The target was a DUF2917 domain-containing protein from Deferribacterales.

Target sequence: MAELYSVIMNALKECAMKGKSLRMSLGKNKLVSLNGIKKASLICEKGKLWITGTKEGDIVVKSGETVSLFPLHSLVIQGGTESMFSMEIN

Starting minibinder: MRERFYLALSLTEPSVIEVTYSDVDADGLAVGSELTVRVIDEDGDAFDIPATVTDVDGDDVTVRFEAPATSSDAVYVFEFED

The predicted pose of the binder on its target:
Amino acid sequence: MAELYSVIMNALKECAMKGKSLRMSLGKNKLVSLNGIKKASLICEKGKLWITGTKEGDIVVKSGETVSLFPLHSLVIQGGTESMFSMEIN
Amino acid sequence: MRERFYLALSLTEPSVIEVTYSDVDADGLAVGSELTVRVIDEDGDAFDIPATVTDVDGDDVTVRFEAPATSSDAVYVFEFED
């Protein structure tokens, strides 16, 4: 069972995640950690987000703003307030 | 079955997620189709959660599911079989 997880994670490291887009919400001070993303475009639809794990260091994204993300390893997104975002993954 | 699709994440609280995958053979899929998604954590424990197709646009399929909070990273495995 642990071997299956490792096999999948190794495949993700060799190939980008095949998702086209992702949309979700985050409560205040709640986190999502995303793996297997090499490049993405994120729009904050509501609230604001604190993003870490990219080459640029810490980024704050406010409602209506779009940013390009180049995660180094895991992409970590924290809701600054009750927030919603979508990502286009390439 | 042609391909598996993956989503790797962890959450500190449950959240409803919509994800769109491209290059899906959508024959037999419609809005409202139900899927079983396998969730596999770093320790190799696995469980299934339900997901629903919410949009089909050519080869693009959007799936909605409630992702649970987990203490460790997990991989979600999507298979579009009919």

All structures and effects on binding were a model's predictions, not measurements.

The first variant was L9M+V75E. Binder Leu9, in strand 1, touched target Leu34, and Val75, in strand 6, lay against target Tyr5, Ile8 and Met9. The binder ended up with worse predicted binding, so the starting design remained the current lead. The new methionine still reached Leu34, but Glu75 found no stable partner, probably because a charge suited that hydrophobic patch poorly.

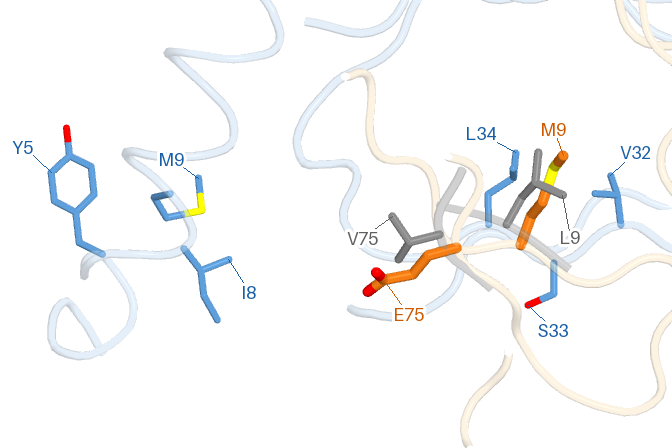
L9M+V75E near target Tyr5, Ile8, Met9 and Leu34, with old side chains gray, new ones orange and target residues blue. The close-ups each come from a single predicted structure, whose polar contacts are dashed; the text follows the consensus of the predictions, so the two can differ.

I17V+Y21W changed strand 2, where Ile17 touched target Leu22 and Met24, and Tyr21 touched target Lys18 and Gly19. This was predicted to be a better binder and became the current lead. Both positions kept their partners, and Trp21 added target Met17. The larger ring may have helped, though neither substitution was tested alone.

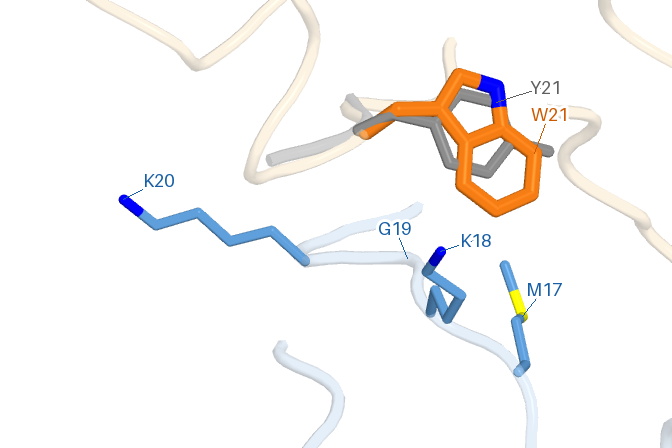
Y21W beside target Met17, Lys18 and Gly19.

L9M+D48N replaced Leu9, now against target Val32 and Leu34, and Asp48, a strand 4 residue without lasting target contact. So edited, the binder was expected to bind about as strongly, and neither change was kept. Methionine took over leucine's contacts, while Asn48 stayed out of the interface.

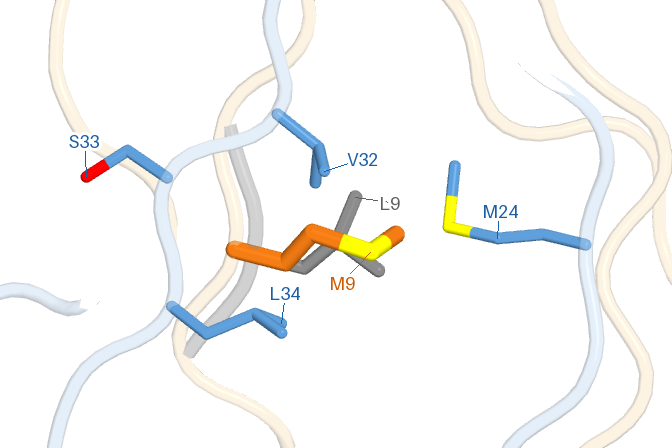
L9M, from L9M+D48N, beside target Val32 and Leu34.

The L9M variant was built from the current lead, changing only that same leucine. Its modelled binding was neither clearly stronger nor weaker, and leucine stayed. Methionine again covered target Val32 and Leu34. This tolerance suggested that V75E had caused the first variant's decline.

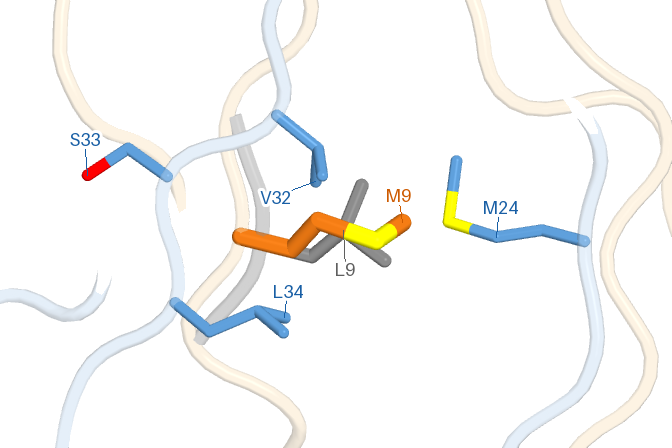
L9M alone beside target Val32 and Leu34.

T12F+D73F altered two loops. Thr12 touched target Leu31 and hydrogen-bonded to its backbone through both main chain and hydroxyl, while Asp73 grazed target Tyr5. Predicted binding ended up worse, and the pair was dropped. Phe73 gained a backbone hydrogen bond to target Tyr5 and contacts with target Met9, Ser33, Leu34, Asn35 and Ser74. Phe12 touched Leu31 without hydrogen bonds, a loss that may have outweighed those gains.

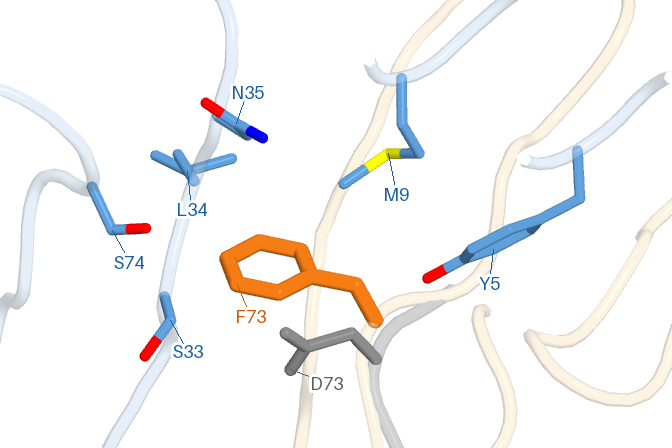
D73F among target Tyr5, Met9, Ser33, Leu34, Asn35 and Ser74.

D59N+D73T removed two loop charges: Asp59 had no regular target partner, and Asp73 only brushed target Tyr5. The variant was computed to be a better binder and became the current lead. Thr73 touched target Met9 and hydrogen-bonded through its backbone to Tyr5. Asn59 remained unengaged, making threonine the likelier contributor, though it was not isolated.

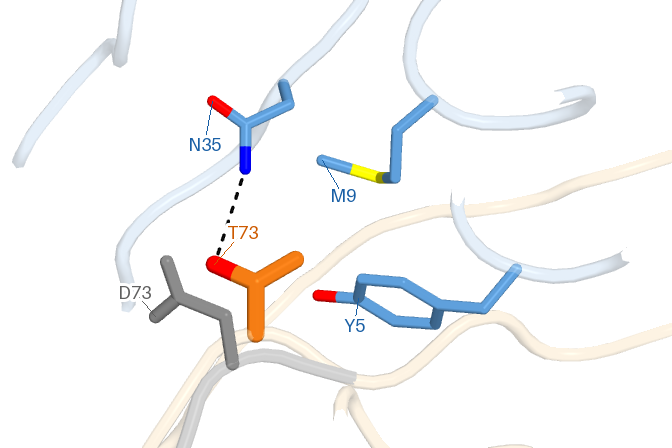
D73T near target Tyr5, Met9 and Asn35.

Y6P replaced a strand 1 tyrosine resting on target Ile8. With this substitution, the binder was predicted to bind more strongly, and it became the current lead. Pro6 kept the Ile8 contact, while the binder's Arg4 backbone and Phe5 engaged target Lys18. Proline's restricted backbone may have held these neighbours in position.

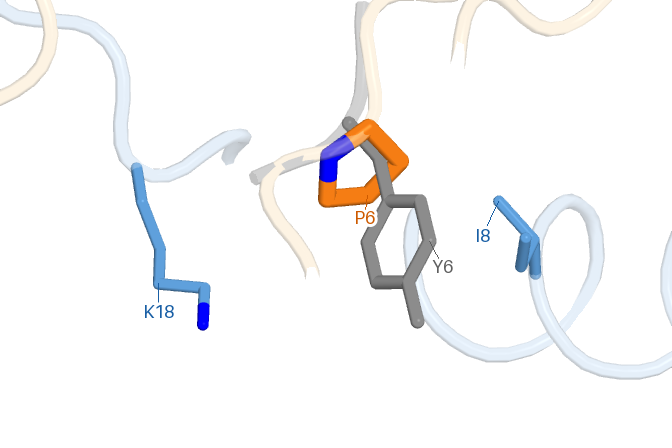
Y6P with target Ile8 and Lys18.

The D41Q+G44S variant was built from the current lead, whose Asp41 skimmed target Tyr5 and whose Gly44 skimmed target Met1 and Ala2. Its predicted binding was about the same, and it was not adopted. Gln41 remained marginal and Ser44 made no lasting contact, suggesting that these peripheral positions contributed little.

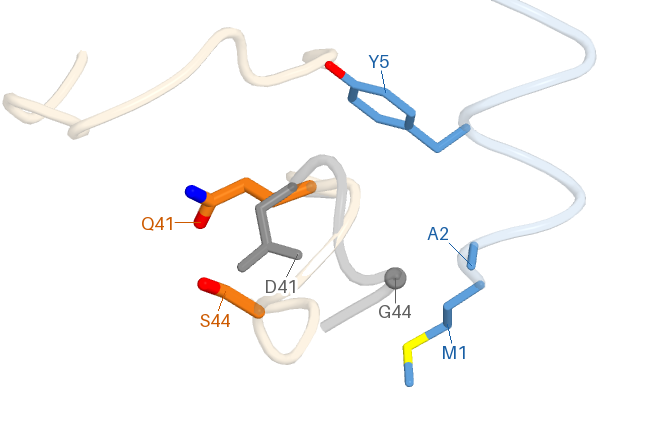
D41Q+G44S near target Met1, Ala2 and Tyr5.

I40Y+E42V changed Ile40 in strand 3, which lay against target Met1, Leu4 and Tyr5, and loop residue Glu42, which also touched Tyr5. The binder ended up with far worse computed binding and was discarded. Tyr40 met target Val7 instead, Val42 grazed target Ile8, and binder Pro6 moved to target Ala11 and Cys15. The bulky tyrosine may have displaced the target helix.

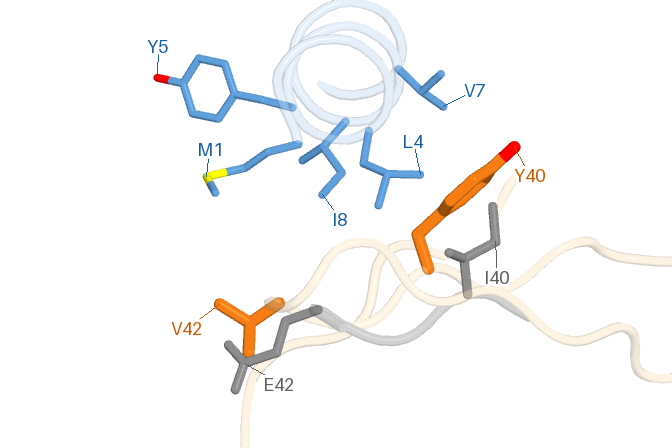
I40Y+E42V with target Met1, Leu4, Tyr5, Val7 and Ile8.

S15T+W21F replaced two strand 2 residues: Ser15, hydrogen-bonded to target Ser25, and Trp21, spanning target Met17, Lys18 and Gly19. The prediction was a far worse binder, so the current lead stood. Thr15 traded the hydrogen bonds for contact with target Met24, Phe21 reached only Gly19, and binder Glu3 lost its salt bridge to Lys18. Either the branched threonine or the smaller ring could have been responsible.

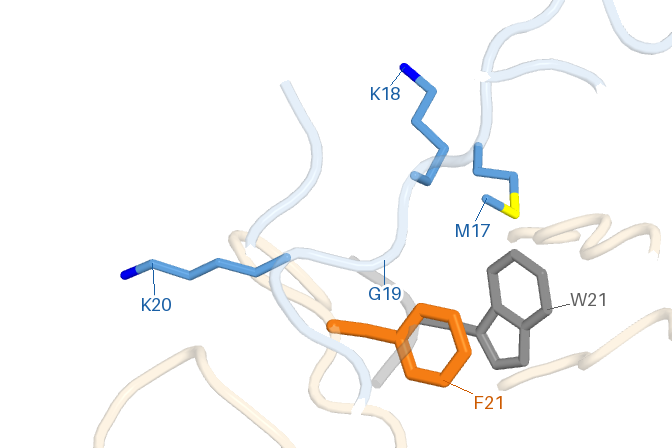
W21F beside target Met17, Lys18 and Gly19.

P6E+L9S put polar residues in strand 1, where Pro6 touched target Ile8 and Leu9 touched target Leu34. Edited this way, the binder was expected to bind far less strongly and was set aside. Glu6 had no stable partner, Ser9 only brushed target Ser33, and binder residues 3 to 5 released target Lys18. A new salt bridge from binder Glu18 to target Arg23 apparently could not replace the hydrophobic packing.

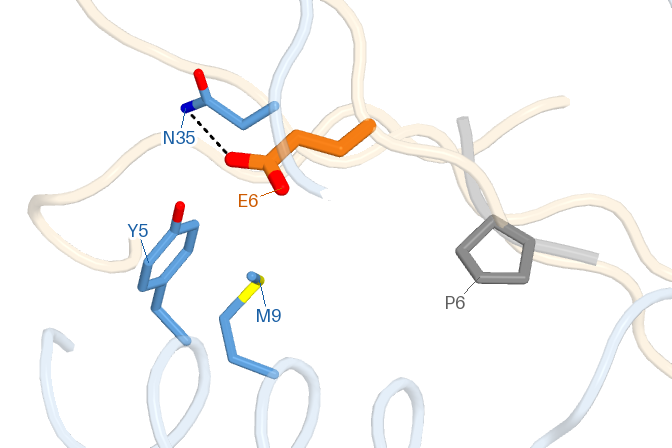
P6E with target Tyr5, Met9 and Asn35, the old binder overlaid on the new pose.

The L11V+A74I variant came from the current lead, where Leu11 in strand 1 bridged target Met24 and Val32, and Ala74 grazed target Tyr5. It was the weaker binder in the prediction and was not kept. Val11 reached only Val32, Ile74 made no lasting contact, and binder Ser15 lost its hydrogen bonds to target Ser25. Valine was probably too short to span both target strands.

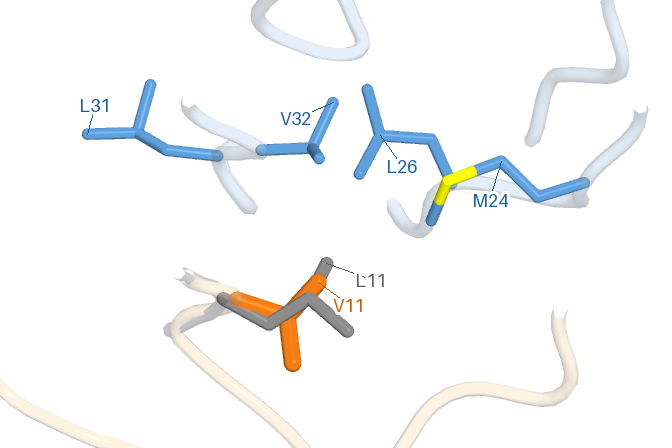
L11V near target Met24 and Val32.

S10L+T12I replaced Ser10, whose backbone paired with target Ser33, and Thr12, hydrogen-bonded to target Leu31. Modelled binding ended up far worse, and both were dropped. Leu10 preserved the pairing, whereas Ile12 touched target Lys30 and Leu31 without hydrogen bonds. Isoleucine shares threonine's branching but lacks its hydroxyl, which plausibly mattered here.

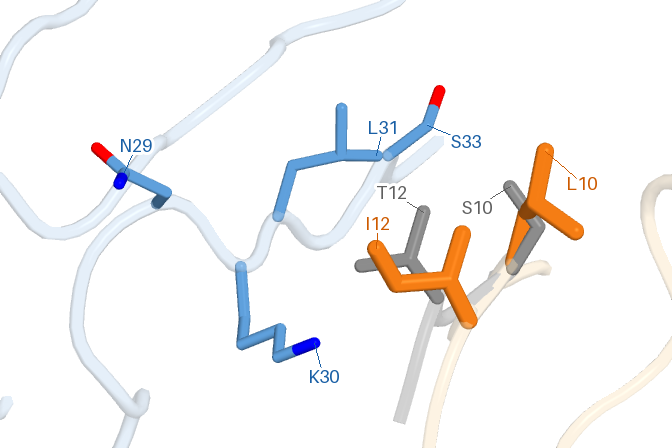
S10L+T12I along target Lys30, Leu31 and Ser33.

E42I+A74V changed two residues near target Tyr5, which Glu42 lay against and Ala74 scarcely reached. This was predicted to be a worse binder, leaving the current lead in place. Neither new residue held a target contact, and binder Pro6 lost target Ile8. As with valine earlier, a branched side chain at position 42 may have lacked glutamate's reach.

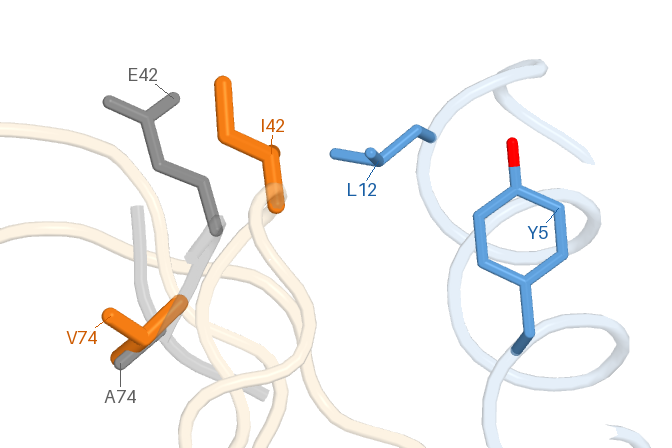
E42I+A74V near target Tyr5 and Leu12.

T12A+V17L shortened Thr12, the partner of target Leu31, and enlarged Val17, which sat on target Leu22 and Met24. With these changes, the binder was expected to bind far less strongly and was rejected. Leu17 kept valine's partners, but Ala12 hardly reached Leu31. Every Thr12 replacement had lost the hydrogen bonds, implicating them, although each came with a second substitution.

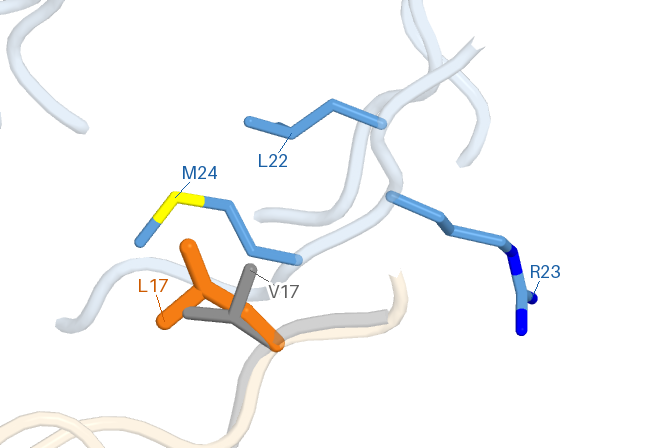
V17L against target Leu22 and Met24.

The A8G+D43E variant was made from the current lead, whose Ala8 backbone paired with target Asn35 and whose Asp43 brushed target Ala2. It was by far the weaker binder as modelled and was not retained. Both contacts survived, so they did not explain the drop, though binder Thr73 lost its hydrogen bond to target Tyr5. Glycine's flexibility may have loosened strand 1.

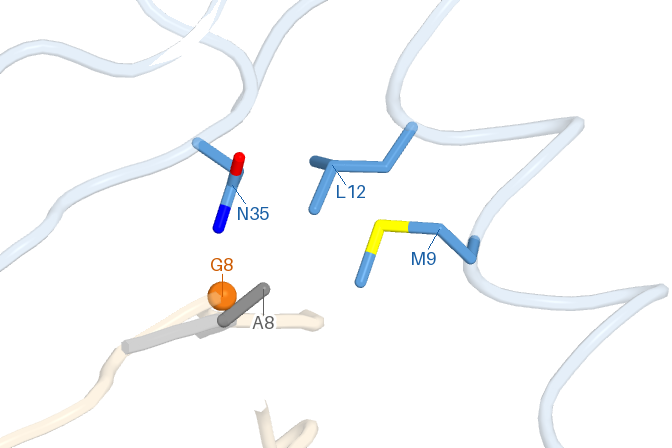
A8G near target Met9, Leu12 and Asn35.

E13Q+E18S neutralised loop residue Glu13, against target Lys30, and strand 2 residue Glu18, backbone-paired with target Arg23. Predicted binding ended up far worse, and the current lead was unchanged. Both contacts persisted, and Gln13 added a hydrogen bond to the backbone of target Gly27, but binder Pro6 and Ile40 lost contacts with the target helix. The cause was unclear, with reduced attraction to Lys30 and Arg23 one possibility.

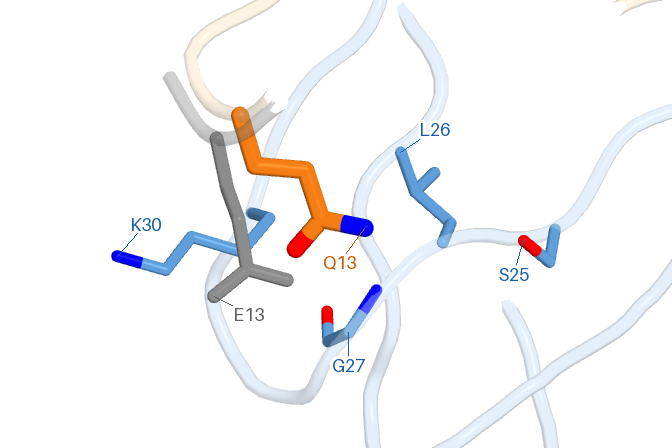
E13Q near target Gly27 and Lys30.

The best design carried I17V+Y21W+D59N+D73T+Y6P. It was predicted to bind far better than the start, with a confidently modelled interface.

Final sequence: MRERFPLALSLTEPSVVEVTWSDVDADGLAVGSELTVRVIDEDGDAFDIPATVTDVDGNDVTVRFEAPATSSTAVYVFEFED

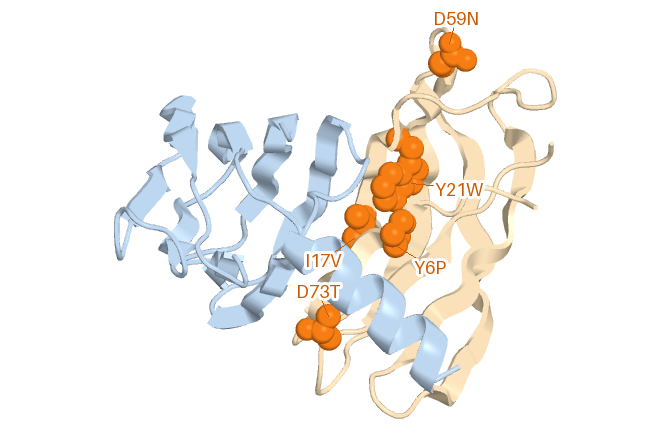
The final complex, with the target pale blue, the binder pale orange and side chains that differ from the start as orange spheres.

Overall, the predictions favored backbone pairing along two target strands: binder residues 8, 10 and 12 with target Asn35, Ser33 and Leu31, and residues 18 and 20 with target Arg23, Lys20 and Ser21. Around these, the binder's preferred side chains were proline at 6, alanine at 8, leucine or methionine at 9, leucine at 11, an aliphatic residue at 17 and tryptophan at 21, with hydroxyls at Thr12 and Ser15. Binder Ile40, Glu42, Thr73 and Val75 covered the target helix, and binder Glu3 and Asp60 formed salt bridges with target Lys18 and Lys20.

On evidence mostly from paired substitutions, the predictions argued against charged or small polar residues in the hydrophobic contacts at 6, 9 and 75, smaller side chains at 11 and 21, glycine at 8, an aromatic ring at 40 and branched hydrophobic residues at 42. They also disfavored replacing Thr12 or removing both negative charges at 13 and 18.